The target is a galectin from Archelosauria, a member of a family of sugar-binding proteins, and the sequence shown may be just one domain of it. The site spans several beta strands and their neighbouring loops, with a mix of aromatic, polar and charged side chains.

Target sequence: MCPLHQPSRCPHSFALNMGRAGWDLALHFNPRFESHGDARIIICNSLQGGEWGEEQREPDFPFQQGQDAKICISFDADELTVALSGEQQLTFPNRLGLETVEFLSVEGDFRVKSIKFK

The binder, an antibody Fv, starts as: VH: EVQLVQSGAEVKKPGASVKVSCKASGYGVNINNLHWVRQAPGQGLEWIGGIVLFSGETIYRRKFQGRVTMTADTSTSTVYMELSSLRSEDTAVYYCARLDPFFPHYWGQGTLVTVSS VL: DVQVTQSPSSLSASVGDRVTITCRSSQSLQGSPGVNPLSWYLHKPGKAPQLLIYEATNRASGVPDRFSGSGSGTDFTLTISSLQPEDFATYYCMQDKTPPYTFGQGTKVEIK

In silico complex, binder last:
């Protein structure tokens, strides 16, 4: 899955959520732009029955305000892989055992240009 | 900025139902879920449940399971909470709110529901 | 269920006093180092709750510097460094790590 995404002019953060349902997310992918002591960091987590799991923090931050971005997410039974620009990848454990994407949402200040599956 | 605007006050008899609305509007509205919280007179705040706007999927506090129904109309960015089999103890101000820990919190102005004979 | 318990239930203080309110969670709220989904609210009669602190320590936009949050895991504190006349209100902590999301019982702050 490779959605195209452009952050808005004044983003504090944005989130891409995917999983089984709105309260059951295999991946909450939350890049936070710099400002409040959280200097440009990506937060990944899971949500199971409304309960947040243990947060994973990724310090390599490839996003720029106002710049187009491409985010490719693939997964298998054990982990999800998020491919970012510049050959950067991060992995996150597939805690929910996601086999199909049945829920996808995007939150925060940005525009989605396109979403492609497979 | 986001605004949450709720429907007006209601007076109901015991045994009736009430349906409260909450419309999200404003610049850059991109809200995944909303929650309902109430406060009875002289009491603290009590979470009732939440709903995902896009899917309509709900999660309810066990105390309210079976009496509460939350629905969403994505075309109008409006959620509804219906509470049935009302008792005097349900007299409260009911708030809709965005309570996501990763985004700014917003609260509606509150809706007073009075249950009296 | 995760319960959060505030102390004290009420207090009386003078303008200019330092006020401290504690919130204890029955289970750890620790997500990653330094990140705890614990919020503090100010609530006045006839108004919606106002967010003061989120993620245990972060002051919400527009909230005066006199408000600060601290703590992690199970023990959290809201501090008002110099109480002002507009600060009389009831204060609530809330955990939103796991459903049911729960509020403390409230702490009523009365100005002498």
């Amino acid at each position: 899955m490779c959605p195209l995404h452009q952050p808005s002019r004044c983003p504090h953060s944005f989130a891409l959520n995917m999983g089984r349902a709105g309260w059951d997310l295999a991946l909450h992918f939350n890049p936070r732009f710099e400002s409040h002591g959280d200097a440009r960091i990506i937060i990944c987590n899971s949500l199971q029955g409304g309960e947040w799991g243990e947060e994973q923090r990724e310090p390599d931050f490839p996003f720029q305000q106002g710049q187009d971005a491409k985010i490719c997410i693939s997964f298998d039974a054990d982990e999800l892989t998020v491919a970012l620009s510049g050959e950067q990848q991060l992995t996150f454990p597939n805690r929910l055992g996601l086999e199909t994407v049945e829920f996808l949402s995007v939150e925060g200040d940005f525009r989605v240009k396109s979403i492609k599956f497979k | 900025e986001v605004q949450l605007v709720q429907s007006g006050a209601e007076v109901k008899k015991p045994g009736a139902s009430v349906k409260v609305s909450c419309k999200a509007s404003g610049y850059g509205v991109n809200i995944n879920n909303l929650h309902w919280v109430r406060q009875a007179p002289g009491q603290g705040l009590e979470w009732i449940g939440g709903i995902v706007l896009f899917s309509g999927e709900t999660i309810y506090r066990r105390k309210f399971q079976g009496r509460v129904t939350m629905t969403a109309d994505t075309s109008t960015s409006t959620v509804y909470m219906e509470l049935s089999s009302l008792r005097s103890e349900d007299t409260a101000v009911y708030y809709c709110a965005r309570l996501d820990p990763f985004f700014p919190h917003y609260w509606g102005q509150g809706t007073l529901v009075t249950v009296s004979s | 269920d995760v319960q959060v318990t505030q102390s004290p239930s009420s207090l009386s203080a003078s303008v200019g006093d330092r006020v401290t309110i504690t919130c204890r969670s029955s289970q750890s709220l620790q997500g990653s180092p330094g990140v705890n989904p614990l919020s503090w609210y100010l609530h006045k009669p006839g108004k919606a709750p106002q967010l003061l602190i989120y993620e245990a320590t972060n002051r919400a936009s527009g909230v005066p510097d006199r408000f600060s949050g601290s703590g992690s895991g199970t023990d959290f504190t809201l501090t008002i460094s110099s109480l002002q006349p507009e600060d009389f209100a009831t204060y609530y902590c809330m955990q939103d790590k796991t459903p049911p999301y729960t509020f403390g019982q409230g702490t009523k702050v009365e100005i002498k």

Every structure here is a computed model, and every binding outcome is a prediction drawn from such models, not a measurement. Residues are numbered sequentially along each chain, not by an antibody scheme. Each candidate is built on and compared with the working design, the best so far.

## Light-chain E55Q, K97R and T98N

Does the binder attach better after light-chain E55Q, K97R and T98N? No, it is predicted to attach less well. Originally, light-chain E55 forms a salt bridge with target R32, light-chain K97 pairs backbones with target W52, and light-chain T98 hydrogen-bonds to target E51. Neutral glutamine cannot keep the salt bridge, a plausible cost, but the candidate has no reliable model and no single mutation can be blamed.

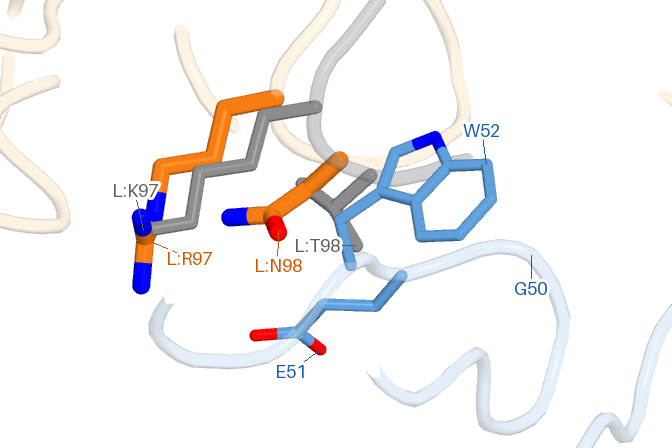
Light-chain K97R and T98N beside target G50, E51 and W52, with old side chains gray, new ones orange and target residues blue. In every panel, a dashed line is a polar contact in that particular model; the text goes by what most predictions agree on, which may be fewer bonds.

## Heavy-chain I51L

Is binding impaired by heavy-chain I51L? No, it is predicted to be preserved. Either side chain at this CDR-H2 position only grazes target W23, so the exchange probably has little to disturb. The starting design stays.

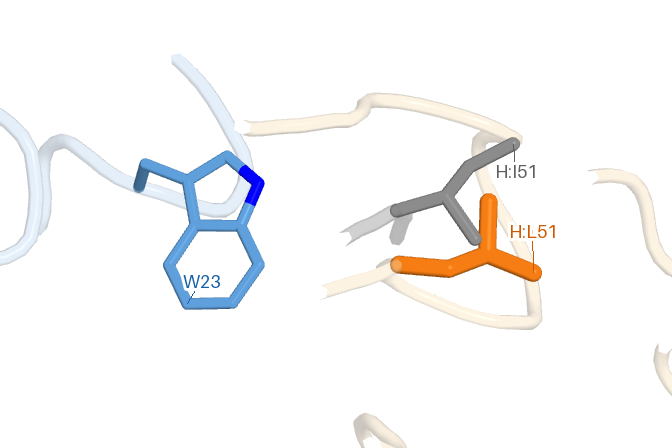
Heavy-chain I51L near target W23.

## Heavy-chain G50R

Does heavy-chain G50R strengthen binding? No, predicted binding gets far weaker. The glycine lies just within reach of target W23, which several heavy-chain residues already surround. A long, charged arginine may crowd that cluster, though the model is too uncertain to show it.

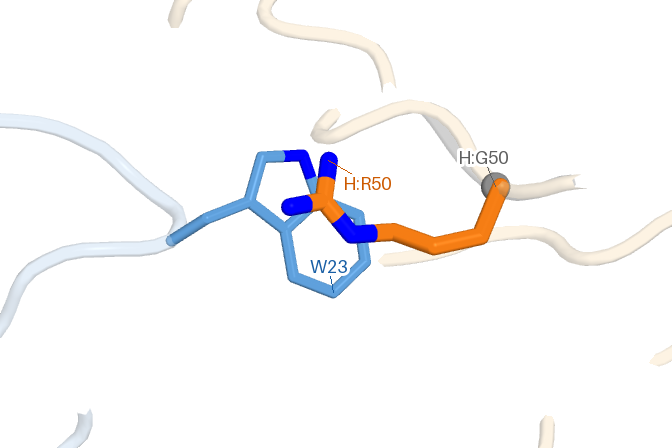
Heavy-chain G50R laid onto the earlier pose, with target W23.

## Heavy-chain N33Y, E57W and P101V

Could you tell me whether heavy-chain N33Y, E57W and P101V improve affinity? No, predicted affinity drops. In the working design, heavy-chain N33 rests against target W23, heavy-chain E57 hydrogen-bonds to target G22 and W23, and heavy-chain P101 has no consistent contact. Two new rings might overfill the space around that target loop, but there is no dependable pose, and the mutations' effects cannot be separated.

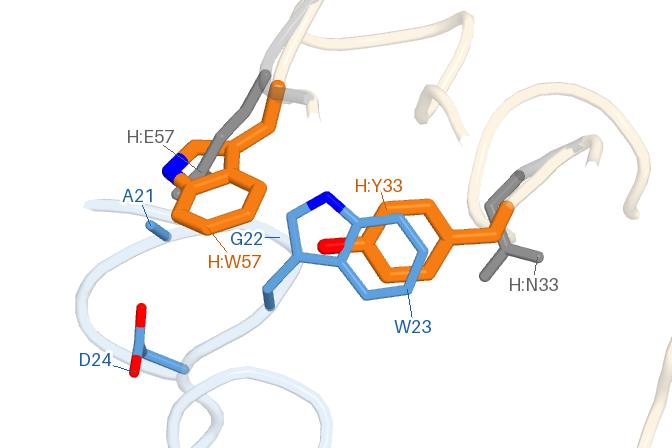
Heavy-chain E57W and N33Y laid onto the earlier pose, with target A21, G22, W23 and D24.

## Heavy-chain F102Y

Is the heavy-chain F102Y candidate expected to keep, gain or lose binding? It is expected to gain a great deal. The CDR-H3 phenylalanine lies against target H28, R32 and W52. Tyrosine stays against target H28 and W52, reaches I43, and hydrogen-bonds to target N45 and E55, while its backbone bonds to target R32. The added hydroxyl apparently satisfies polar groups that a bare ring cannot. This becomes the working design.

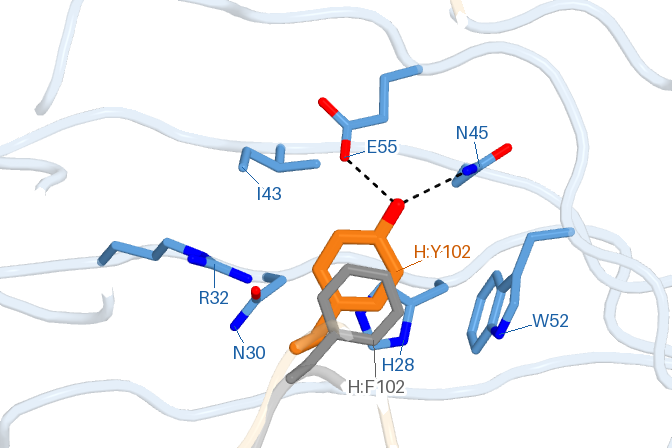
Heavy-chain F102Y among target H28, R32, I43, N45, W52 and E55.

## Heavy-chain Y102T, light-chain S32F and K97L

What would you anticipate from heavy-chain Y102T with light-chain S32F and K97L? A steep decline in predicted binding. Threonine still touches target H28 and W52 but loses tyrosine's hydrogen bonds, presumably in part because its hydroxyl cannot reach as far. Light-chain F32 leans on target E55 and R57, and light-chain L97 keeps the backbone bond to target W52. The missing tyrosine is the likeliest cause, although it is not isolated here.

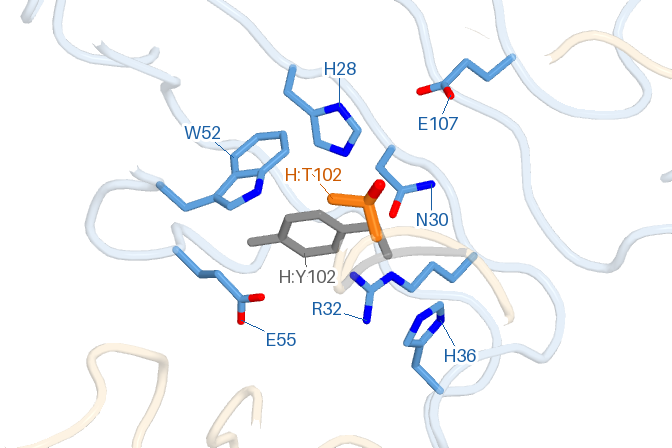
Heavy-chain Y102T with target H28, R32, W52 and E55.

## Heavy-chain E57V

Can you say whether the binder attaches better after heavy-chain E57V? No, it is predicted to attach far less well. This CDR-H2 glutamate touches target A21, hydrogen-bonds to the backbone of target G22, and uses its own backbone to bond to target W23. Valine's short, nonpolar side chain cannot form hydrogen bonds, which may explain the loss, though no trustworthy pose confirms it.

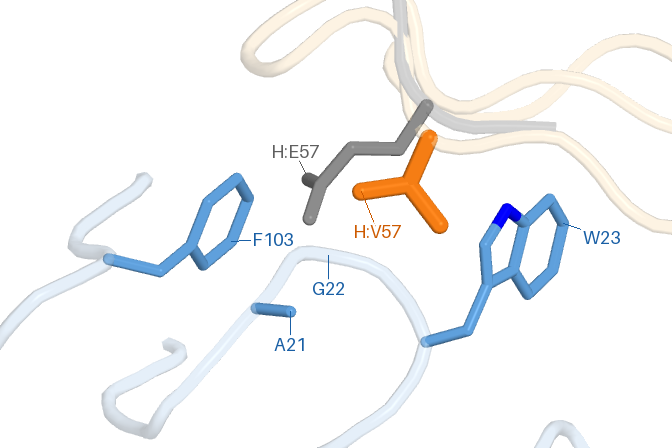
Heavy-chain E57V laid onto the earlier pose, with target A21, G22 and W23.

## Heavy-chain N30T and V52I, light-chain P99V

Is binding impaired by heavy-chain N30T and V52I with light-chain P99V? Not at all; it is predicted to be enhanced. Heavy-chain T30 stays against target E107 and trades a bond to the backbone of target V106 for a backbone pairing with G108. Heavy-chain I52 covers target G22, W23 and F103, as valine does. Light-chain V99 gives up contact with target E51 but pairs backbones with G50, plausibly using the amide hydrogen that proline lacks.

The pose also shifts: heavy-chain S55 meets target F103 and light-chain S32 bonds to target E55, while heavy-chain N33 and light-chain Y101 lose contacts. No mutation can take sole credit, and all three enter the working design.

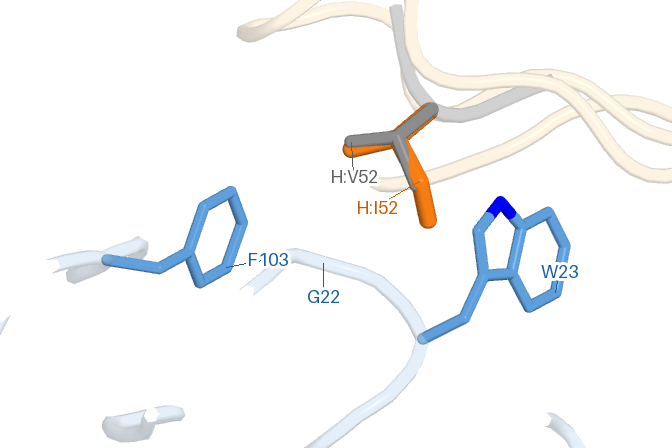
Heavy-chain V52I with target G22, W23 and F103.

## Heavy-chain I52A

Does heavy-chain I52A strengthen binding? No, computed binding gets much weaker. Alanine still meets target G22 and W23 but falls short of target F103. The binder shifts, and although heavy-chain F54 now touches that ring, heavy-chain T30 loses its hold on target E107 and G108. The bulk of valine or isoleucine here probably helps seat the heavy chain.

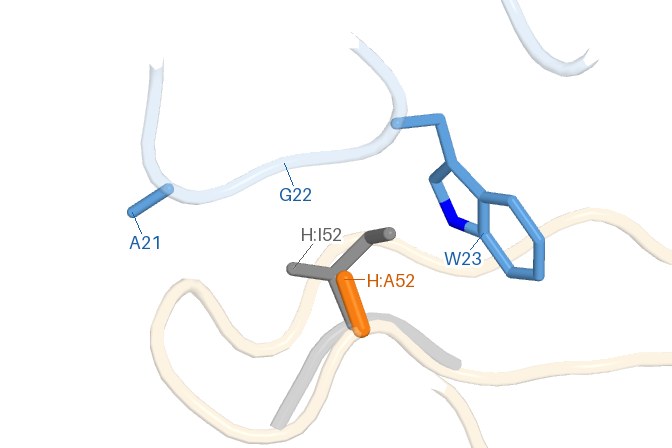
Heavy-chain I52A, with the old binder laid onto the new pose, beside target A21, G22 and W23.

## Heavy-chain I59L, Y102R and F103A

Would you tell me whether heavy-chain I59L, Y102R and F103A improve affinity? No, predicted affinity drops sharply. Beforehand, heavy-chain I59 touches target W23, the tyrosine holds its hydrogen-bond network, and heavy-chain F103 spreads across target S13, F14, A15, E107 and G108. Removing both CDR-H3 rings probably strips away much of that fit, but the candidate cannot be placed reliably and each mutation's share is unknown.

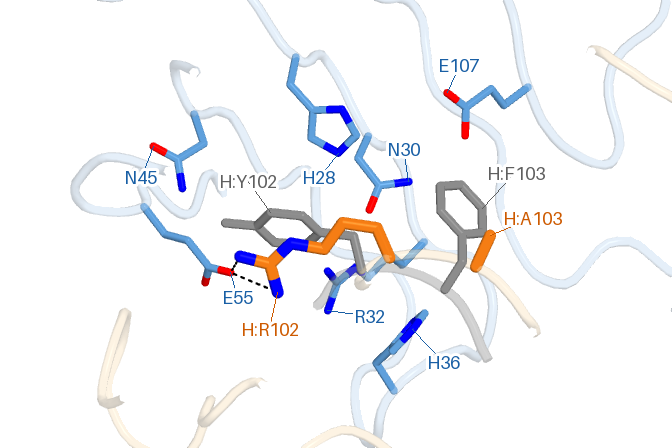
Heavy-chain Y102R and F103A with target H28, R32, N45, E55 and E107.

## Light-chain S32A

Should the light-chain S32A candidate keep, gain or lose binding? It is expected to keep it. Alanine loses this CDR-L1 serine's hydrogen bond to target E55 while remaining in contact. That bond seems to add little, perhaps because water can replace it. The working design retains serine.

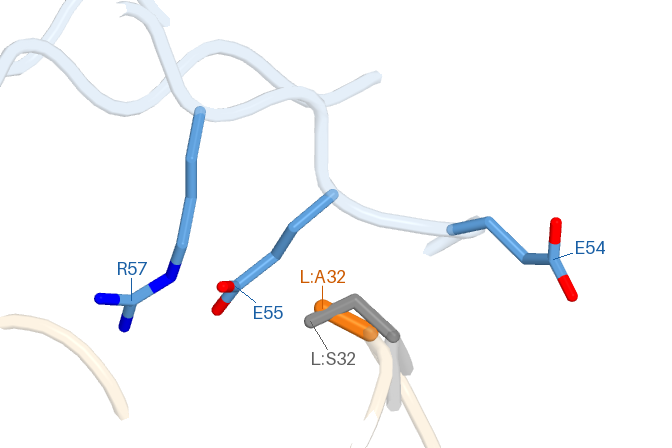
Light-chain S32A near target E54, E55 and R57.

## Light-chain K97M

If you tried light-chain K97M, what would you anticipate? Essentially no change in modelled binding. This CDR-L3 position bonds to target W52 backbone to backbone, which lysine, leucine and methionine all manage. The light chain gains contacts with target H36, while its S32 loses those with target E55. The mutation is not carried forward.

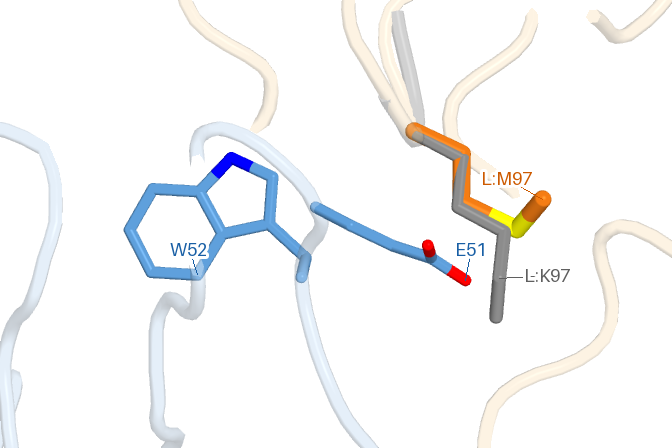
Light-chain K97M near target E51 and W52.

## Heavy-chain V29T and Y102F, light-chain V99T

Does the binder attach better after heavy-chain V29T and Y102F with light-chain V99T? No, it is predicted to attach far less well. Heavy-chain T29 gains a hydrogen bond to target D109, and light-chain T99 keeps the backbone pairing with target G50. Heavy-chain F102, however, loses the bonds to target N45 and E55, and light-chain E55 ends up near the like-charged target E55. Given the earlier result for heavy-chain F102Y alone, the missing hydroxyl is the main suspect.

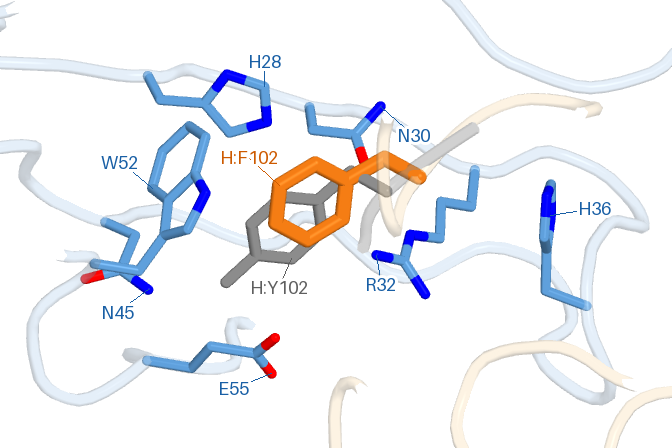
Heavy-chain Y102F with target H28, H36, N45, W52 and E55.

## Heavy-chain N32H

Is binding impaired by heavy-chain N32H? Yes, it is predicted to be impaired. Histidine keeps this CDR-H1 asparagine's hydrogen bond to target S105 and contact with E107, adds contacts with target G22 and F103, and bonds to the G22 backbone. Nearby, heavy-chain T30 leaves target E107 and bonds to the backbone of target V106. These contacts do not readily explain the decline.

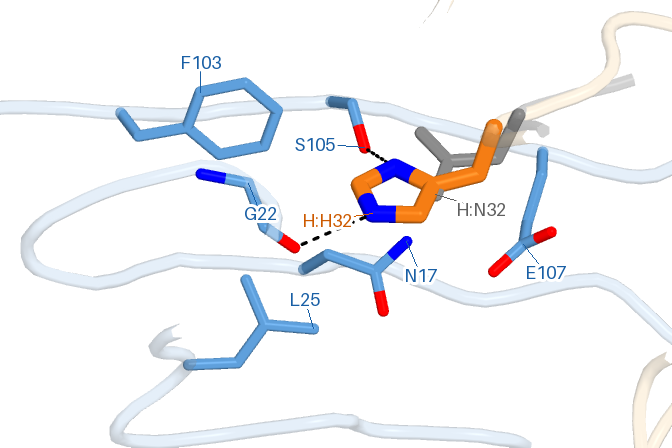
Heavy-chain N32H with target G22, F103, S105 and E107.

## Heavy-chain G28N

Does heavy-chain G28N strengthen binding? No, predicted binding stays about the same. Both residues merely brush the target loop around G108 and D109, suggesting a peripheral position with little to contribute. The working design is unchanged.

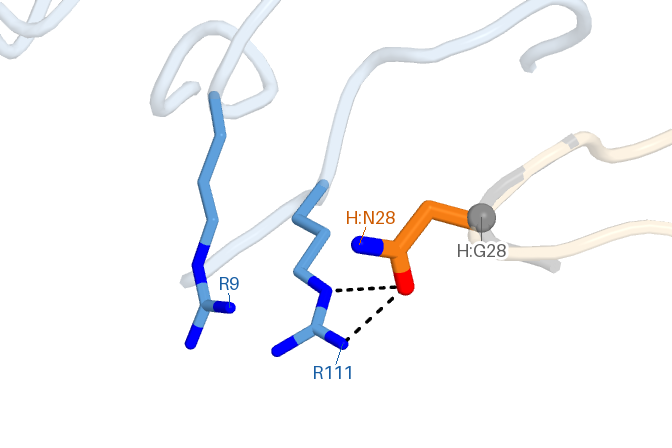
Heavy-chain G28N with target R9 and R111.

## The overall best design

Which design comes out on top? The one carrying heavy-chain N30T, V52I and F102Y with light-chain P99V. It is predicted to bind far better than the start, and its interface is modelled with confidence.

Final sequence: VH: EVQLVQSGAEVKKPGASVKVSCKASGYGVTINNLHWVRQAPGQGLEWIGGIILFSGETIYRRKFQGRVTMTADTSTSTVYMELSSLRSEDTAVYYCARLDPYFPHYWGQGTLVTVSS VL: DVQVTQSPSSLSASVGDRVTITCRSSQSLQGSPGVNPLSWYLHKPGKAPQLLIYEATNRASGVPDRFSGSGSGTDFTLTISSLQPEDFATYYCMQDKTVPYTFGQGTKVEIK

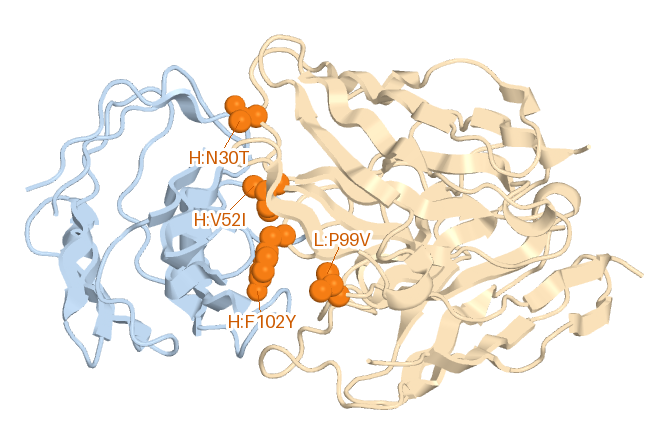
The whole final complex, with the target pale blue, the binder pale orange and side chains that differ from the start as orange spheres.

## What this target wants

What do the predictions favor? Above all, they favor tyrosine at heavy-chain 102, with its ring against target H28 and W52 and its hydroxyl reaching target N45 and E55. Around target G22 and W23, they favor a branched hydrophobic residue at heavy-chain 52, hydrogen-bonding glutamate at heavy-chain 57 and glycine over arginine at heavy-chain 50.

The modelled interface also draws on the ring of heavy-chain F103 and on salt bridges from heavy-chain R98 to target E107 and from light-chain E55 to target R32, though none is tested alone. Heavy-chain 30 and light-chain 97 and 99 supply backbone hydrogen bonds. Heavy-chain 28 and 51 and light-chain 32 and 97 tolerate the single mutations tried.

The predictions argue against replacing the tyrosine, shrinking heavy-chain 52, putting valine at heavy-chain 57 or crowding target W23 with large side chains. They also prefer asparagine to histidine at heavy-chain 32, where extra contacts do not bring better predicted binding.